Substitutions in a minibinder against pilus assembly protein CpaE

The target was pilus assembly protein CpaE from Actinomycetes, possibly a single domain of it.

Target sequence: MLVAAARQLRRLGVRWDPRPGDRFVVDQPEMADSVFWVSDFTIDVHEYGAEQILGFNGTTEWALDSVTLSDCVWLPREDQLRELLGARLVRLERAGDGWAVVTQIEGAETTTVGGDVETAYAQALLTALG

Starting binder sequence: NRSGKNVLVFLIKRKKGESYEEFMERIYSILEKYAEKNPDVEEILLAPAVEDPDKILALIFFN

The predicted pose of the binder on its target:
């Protein structure tokens, strides 16, 4: 999925609740070229109560402060794009060497085409929310 | 729902000569100590770079 499309989805009000397997970029100049994914590994804060922190920055090259989740750009997967389209989604069909997504918005059908399925779904969603 | 929450983001890189096991142990040690000092921390998620396993982000969420 193109990051530019994902940024546009964010501008249109698509919100991200991070879960394992989600992909994202950090919208900062030094970070924007890397795609990250949320792993299954979490740290249970309940078990780590009031002890001292030692050497927080002594082992890292740098840290980002004041970054909000809204500065992270979620890259929805194909299944997540289908869920966001919801009842608007009519069908997915092959279109030449690519894919066509047919959506229904207020009784009108719209077709969007992409070279791959995620692109086609993303364009359909942008059209639906636009 | 974490949508719109403030997140502290740390980038942690594997050192030259550090095994991946040593790397993960170091990451957990850093983050466990951070959470111990900062009781407002609700959850920490780890996010490796897709094409660079030597780069791992820690996403730290607060109450």

Every structure and binding outcome described here was predicted by computation, and none was measured in an assay.

The first candidate changed the binder's R to K at position 2 and L to F at position 57. Predicted affinity fell sharply. Loop residue R2 had hydrogen-bonded to target D17 and P18, while L57, on the third strand, lay against target F24, M31 and F36. The candidate could not be placed reliably, leaving the loss unexplained.

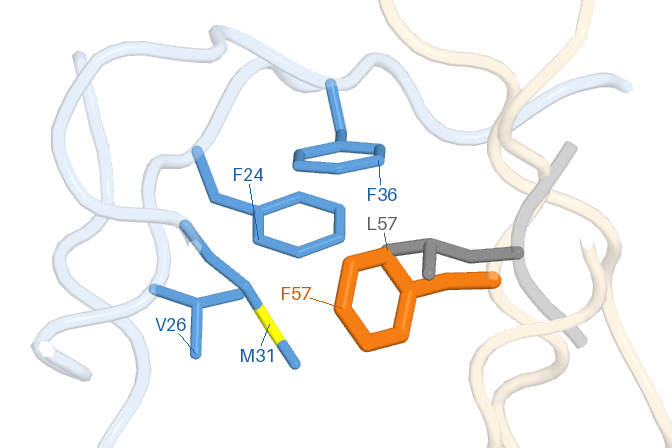
L to F at position 57 near target F24, M31 and F36, with the old side chain gray, the new one orange and target residues blue. Throughout, dashed lines are the polar contacts of just the one model drawn; the description keeps to bonds found in a majority of the models.

V to T at position 7 and F to R at position 10, both on the first strand, were computed to be favorable. The backbone hydrogen bond at position 7 moved from target V67 to L69, and binder V9 paired with V67 instead. Whereas F10 had touched target F56 and A63, R10 lay along W62 and D65 and hydrogen-bonded to the backbone of D65 and V67. Arginine's long stem and polar tip plausibly suited this mix of aromatic surface and backbone groups. The pair entered the working design.

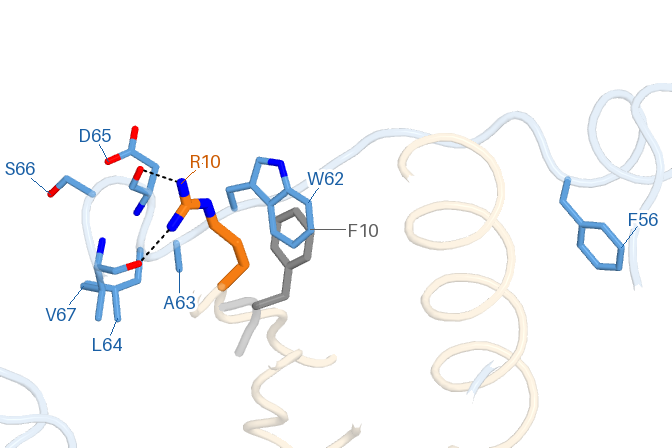
F to R at position 10 near target F56, W62, D65 and V67.

With R to H at position 2 and L to M at position 45, predicted affinity stayed about level. H2 lost the arginine's marginal contacts, and M45, on the second strand, met target V38 and T42 as the similarly hydrophobic leucine had. Neither was kept.

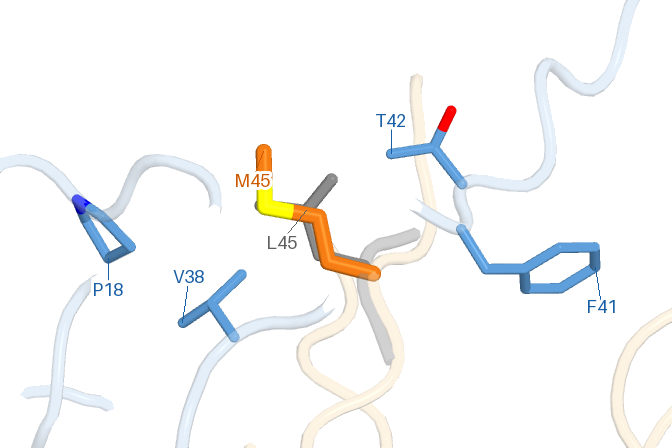
L to M at position 45 near target V38 and T42.

L to D at position 11 and Y to E at position 28 made the modelled interaction much weaker. On the first strand, L11 had nestled against target M31, A63 and L64, and on the first helix Y28 had met F41, I43 and Y48. The acidic replacements only grazed the target, and the binder shifted. Charged groups were probably ill suited to these largely nonpolar patches.

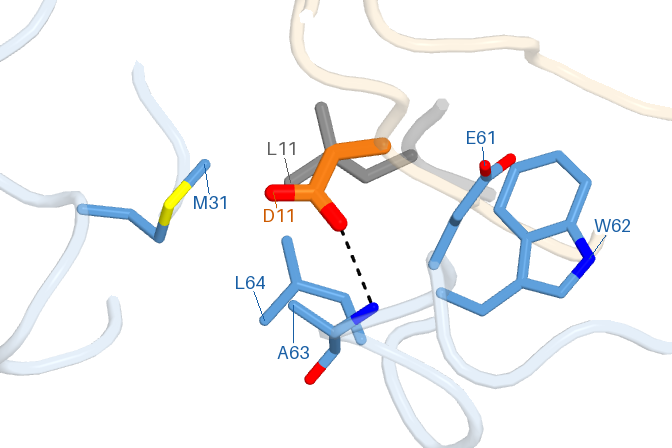
L to D at position 11 near target M31, A63 and L64.

A candidate with Y to W at position 34 and L to Y at position 57 was far less likely to bind, by the model. Helix residue W34 settled against target W62, and Y57 added target V26 and M31 to leucine's contacts. However, binder T7 and R10 lost their hydrogen bonds to the target backbone, suggesting that the added bulk disturbed the first strand.

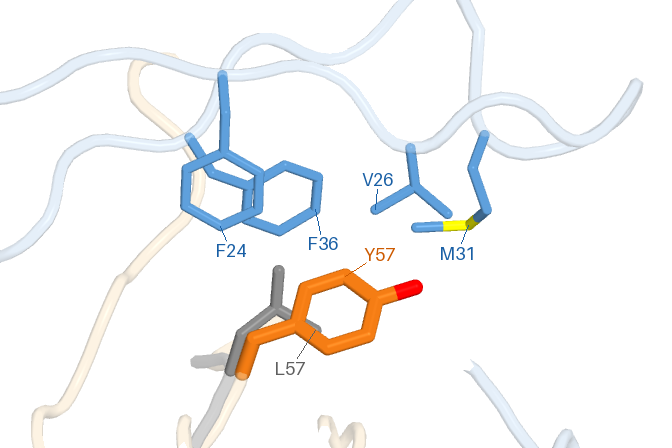
L to Y at position 57 near target F24, V26, M31 and F36.

Next came L to V at position 46, A to M at position 49 and L to A at position 59. Predicted affinity dropped steeply. Loop residue M49 reached target S34, but the shorter V46 and A59, on the second and third strands, lost target F41 and F24 respectively. The binder shifted and its first strand changed pairing, perhaps for lack of hydrophobic support.

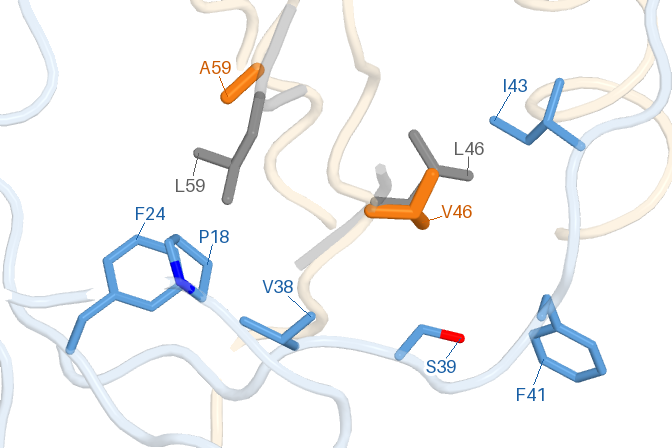
L to V at position 46 and L to A at position 59 near target F24, S39 and F41.

R to Y at position 2 with L to F at position 59 was computed to be strongly unfavorable. Y2 rested on target P18 and L69, and F59 extended beyond F24 to L69 and C72. Binder T7 and R10 meanwhile lost hydrogen bonds to target L69 and V67 respectively. The rings may have crowded the segment that the first strand paired with.

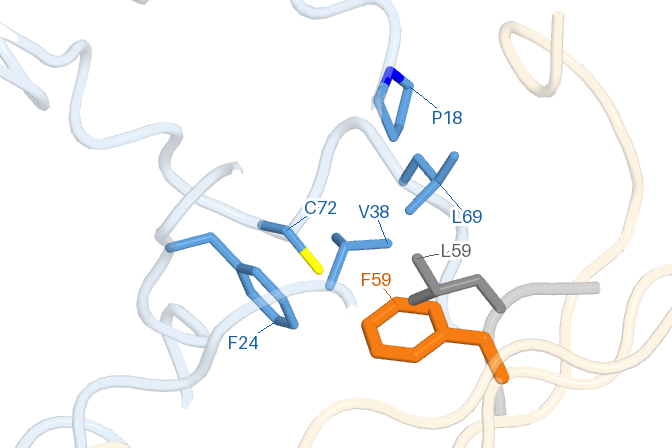
L to F at position 59 near target F24, L69 and C72.

After V to A at position 9, I to V at position 12 and Y to F at position 28, the modelled interaction weakened. On the first strand, A9 kept its backbone bond to target V67 but lost T68 and C72, while V12 still touched target W62. F28 no longer reached target Y48. Trimming these side chains probably loosened the fit.

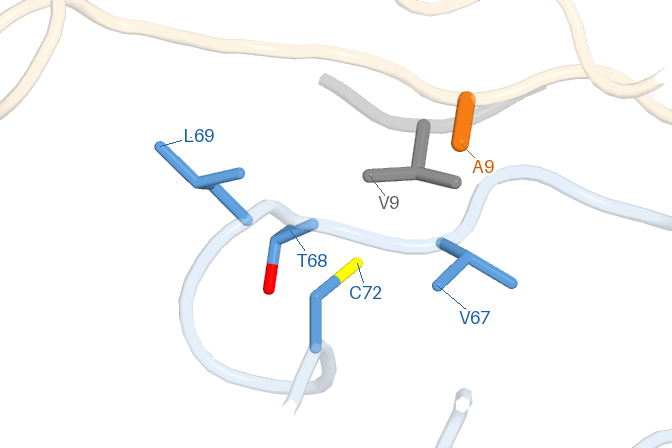
V to A at position 9 near target V67, T68 and C72.

I to V at position 30, E to D at position 36 and L to S at position 57 lowered predicted affinity. In the helix, V30 kept target W62 and added E61, and D36 hardly reached the target. S57 retained target F36 but lost F24, so a small polar residue may have covered this aromatic patch poorly.

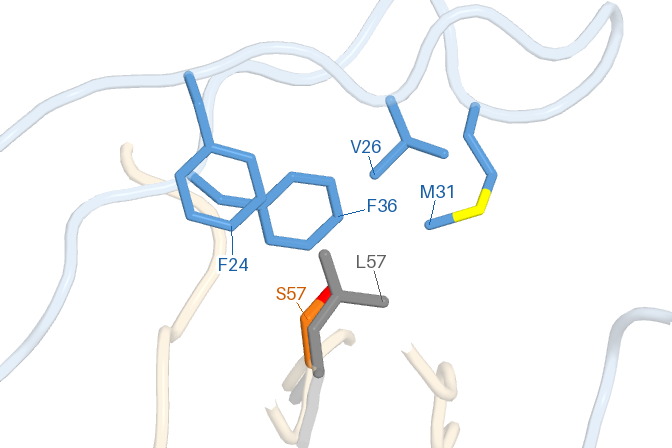
L to S at position 57 near target F24 and F36.

Combining S to V at position 3, P to F at position 48 and A to Y at position 49 made binding less likely, by the model. Loop residue V3 met target R15 and D17, F48 on the second strand added target S39, and Y49 added S34. These gains did not explain the decline, though losing proline's rigidity may have mattered.

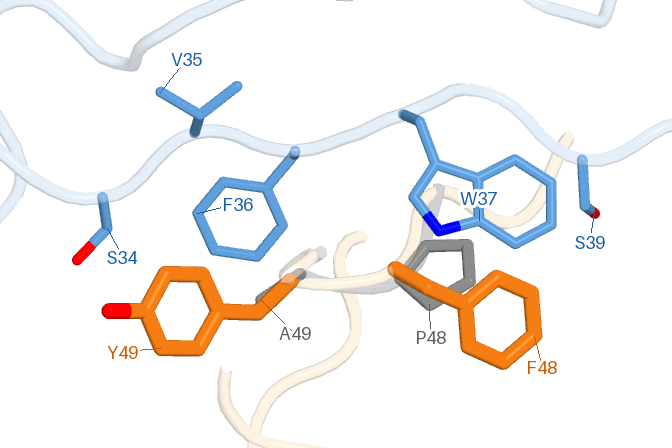
P to F at position 48 and A to Y at position 49 near target S34, F36, W37 and S39.

With L to M at position 57 and L to Y at position 59, predicted affinity fell greatly. Both leucines had leaned on target F24. No dependable arrangement emerged for the candidate, so a poor fit of the larger, more polar tyrosine remained conjecture.

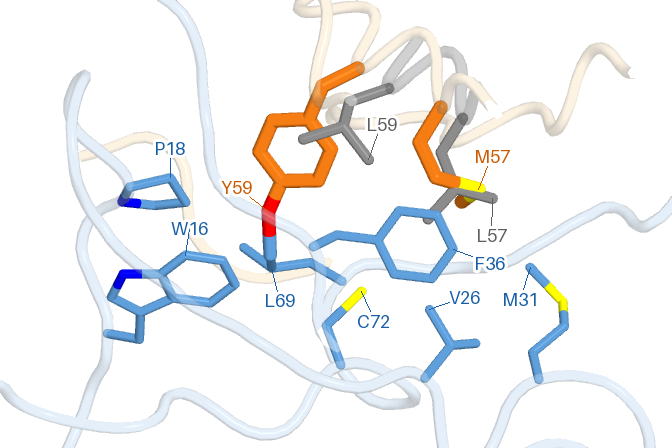
L to M at position 57 and L to Y at position 59 near target M31, F36, L69 and C72.

L to I at position 46, V to W at position 50 and L to F at position 57 left the modelled interaction essentially unchanged. I46 traded target F41 for I43, loop residue W50 preserved valine's contacts with target V35 and W37, and F57 added target V26 and M31. Lost backbone bonds at binder T7 and V9 may have offset the extra packing. The working design stayed as it was.

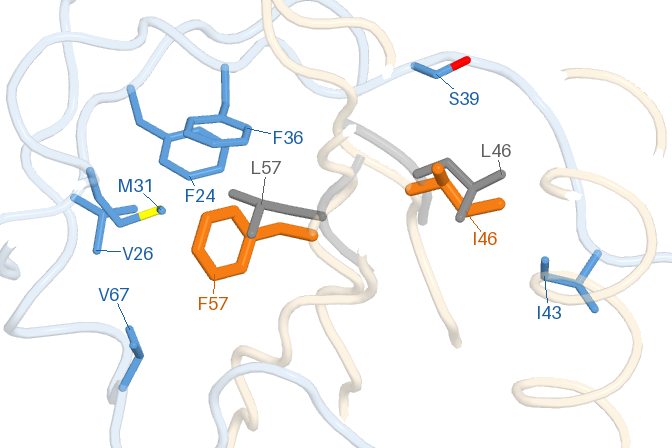
L to I at position 46 and L to F at position 57 near target V26, M31, S39 and I43.

L to F at position 11 and A to L at position 49 were computed to be unfavorable. F11 left target M31, A63 and L64 for F36 and W62, giving up its backbone bond, while L49 spread onto target S34 and V35. The binder shifted, possibly to accommodate the larger side chains.

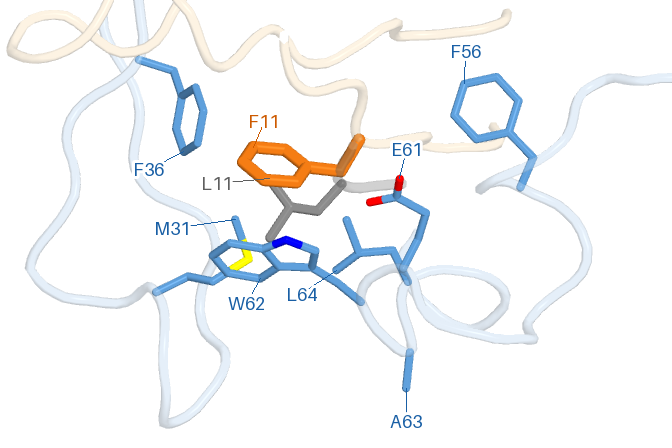
L to F at position 11 near target M31, F36, W62 and A63.

Another candidate carried L to R at position 8, I to Q at position 30 and L to D at position 46. Its predicted affinity fell. R8 stayed peripheral on the first strand, Q30 moved from target W62 to T59, and D46 lost target F41 while adding a hydrogen bond to S39. That bond apparently could not repay the lost packing and the backbone interactions surrendered by binder T7 and R10.

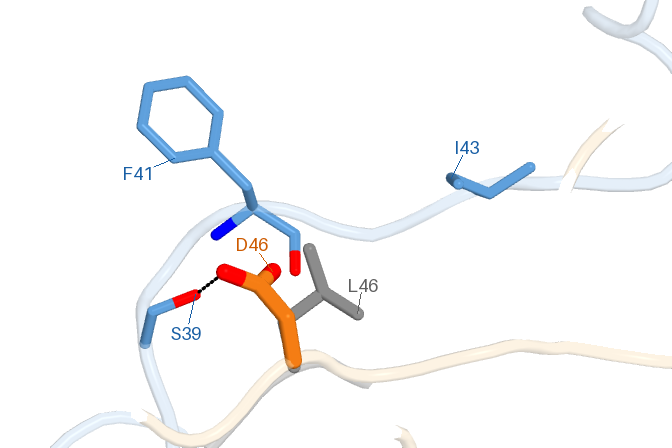
L to D at position 46 near target S39 and F41.

R to W at position 10, I to K at position 44 and L to T at position 46 made binding far less likely, by the model. The original residues had all hydrogen-bonded to the target backbone, R10 at D65 and V67, I44 at I43 and L46 at S39. Both the first and second strands may have been disrupted, but the new placement was too uncertain to tell.

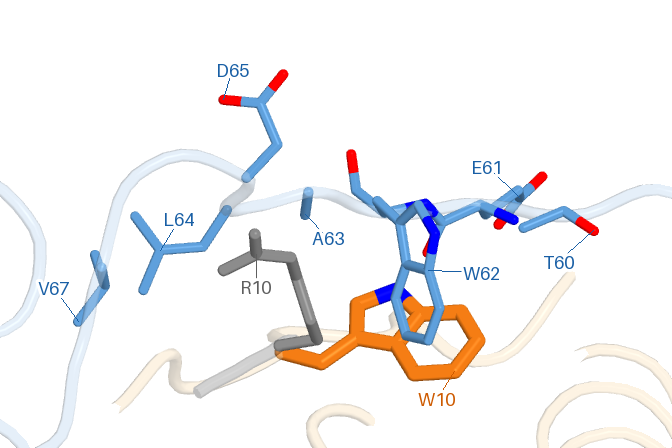
R to W at position 10, overlaid on the working design's pose, near target W62, D65 and V67.

With R to H at position 2 and E to R at position 32, predicted affinity rose. H2 hydrogen-bonded to target D17, which arginine had only brushed. Helix residue R32 kept target Y48 and lost I53, and its positive charge may have suited this acidic target. Histidine had brought no net gain alongside M45, but neither substitution was tested alone. Both joined the working design.

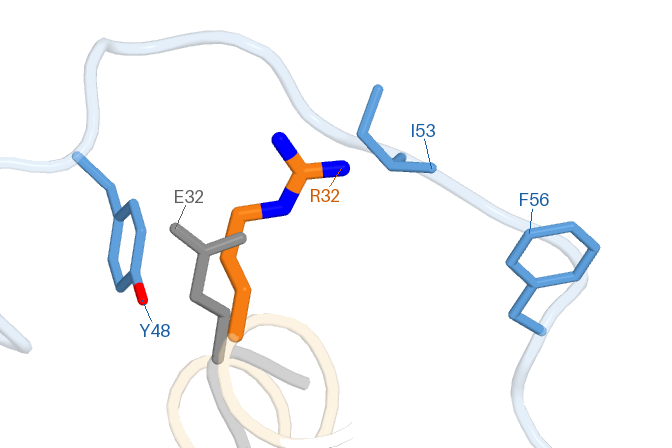
E to R at position 32 near target Y48 and I53.

T to G at position 7, K to W at position 33 and A to G at position 49 strengthened the modelled interaction. G7 kept the backbone bond to target L69, helix position 33 moved from target F56 to G58, and G49 only skimmed the surface. Binder F61 now reached target L69, V50 reached F36 and L59 reached F24. The glycines may have let neighboring hydrophobic residues settle closer. All three substitutions were kept.

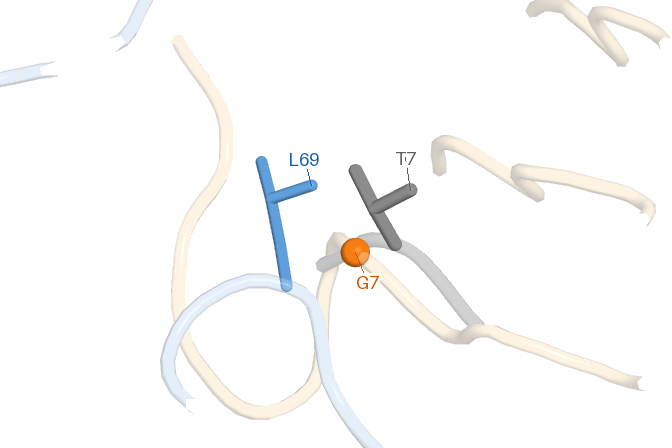
T to G at position 7 near target L69.

This last candidate was the best overall, with predicted affinity far above that of the start and a confidently modelled interface. It carried H2, G7, R10, R32, W33 and G49.

Final binder sequence: NHSGKNGLVRLIKRKKGESYEEFMERIYSILRWYAEKNPDVEEILLAPGVEDPDKILALIFFN

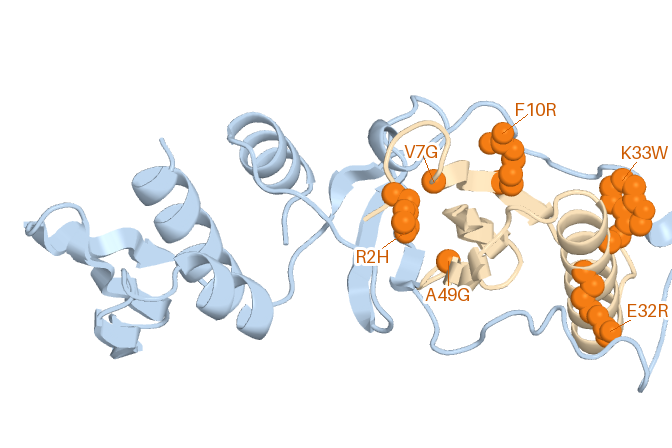
The final complex, with the target pale blue, the binder pale orange and side chains that differ from the start as orange spheres.

The predictions favored a binder that paired its backbone with two stretches of CpaE. Binder positions 7, 9 and 11 followed the target from L69 to A63, and positions 46, 48 and 50 followed it from S39 to V35. The preferred side chains were valine at 9, arginine at 10 to reach the target backbone, and leucines at 11, 57 and 59 against target M31, F36 and F24. In the helix, binder Y28 and I30 supplied nonpolar surface against target I43 and W62. Glycines at 7 and 49 belonged to a favorable combination, as did H2, R32 and W33.

The predictions disfavored candidates that put polar groups on the hydrophobic patches, enlarged position 49, or replaced leucine at 11 or 59. Because substitutions always came in groups, these preferences remained inferences. Added packing repeatedly failed to raise predicted affinity when the first strand lost its hydrogen bonds to the target.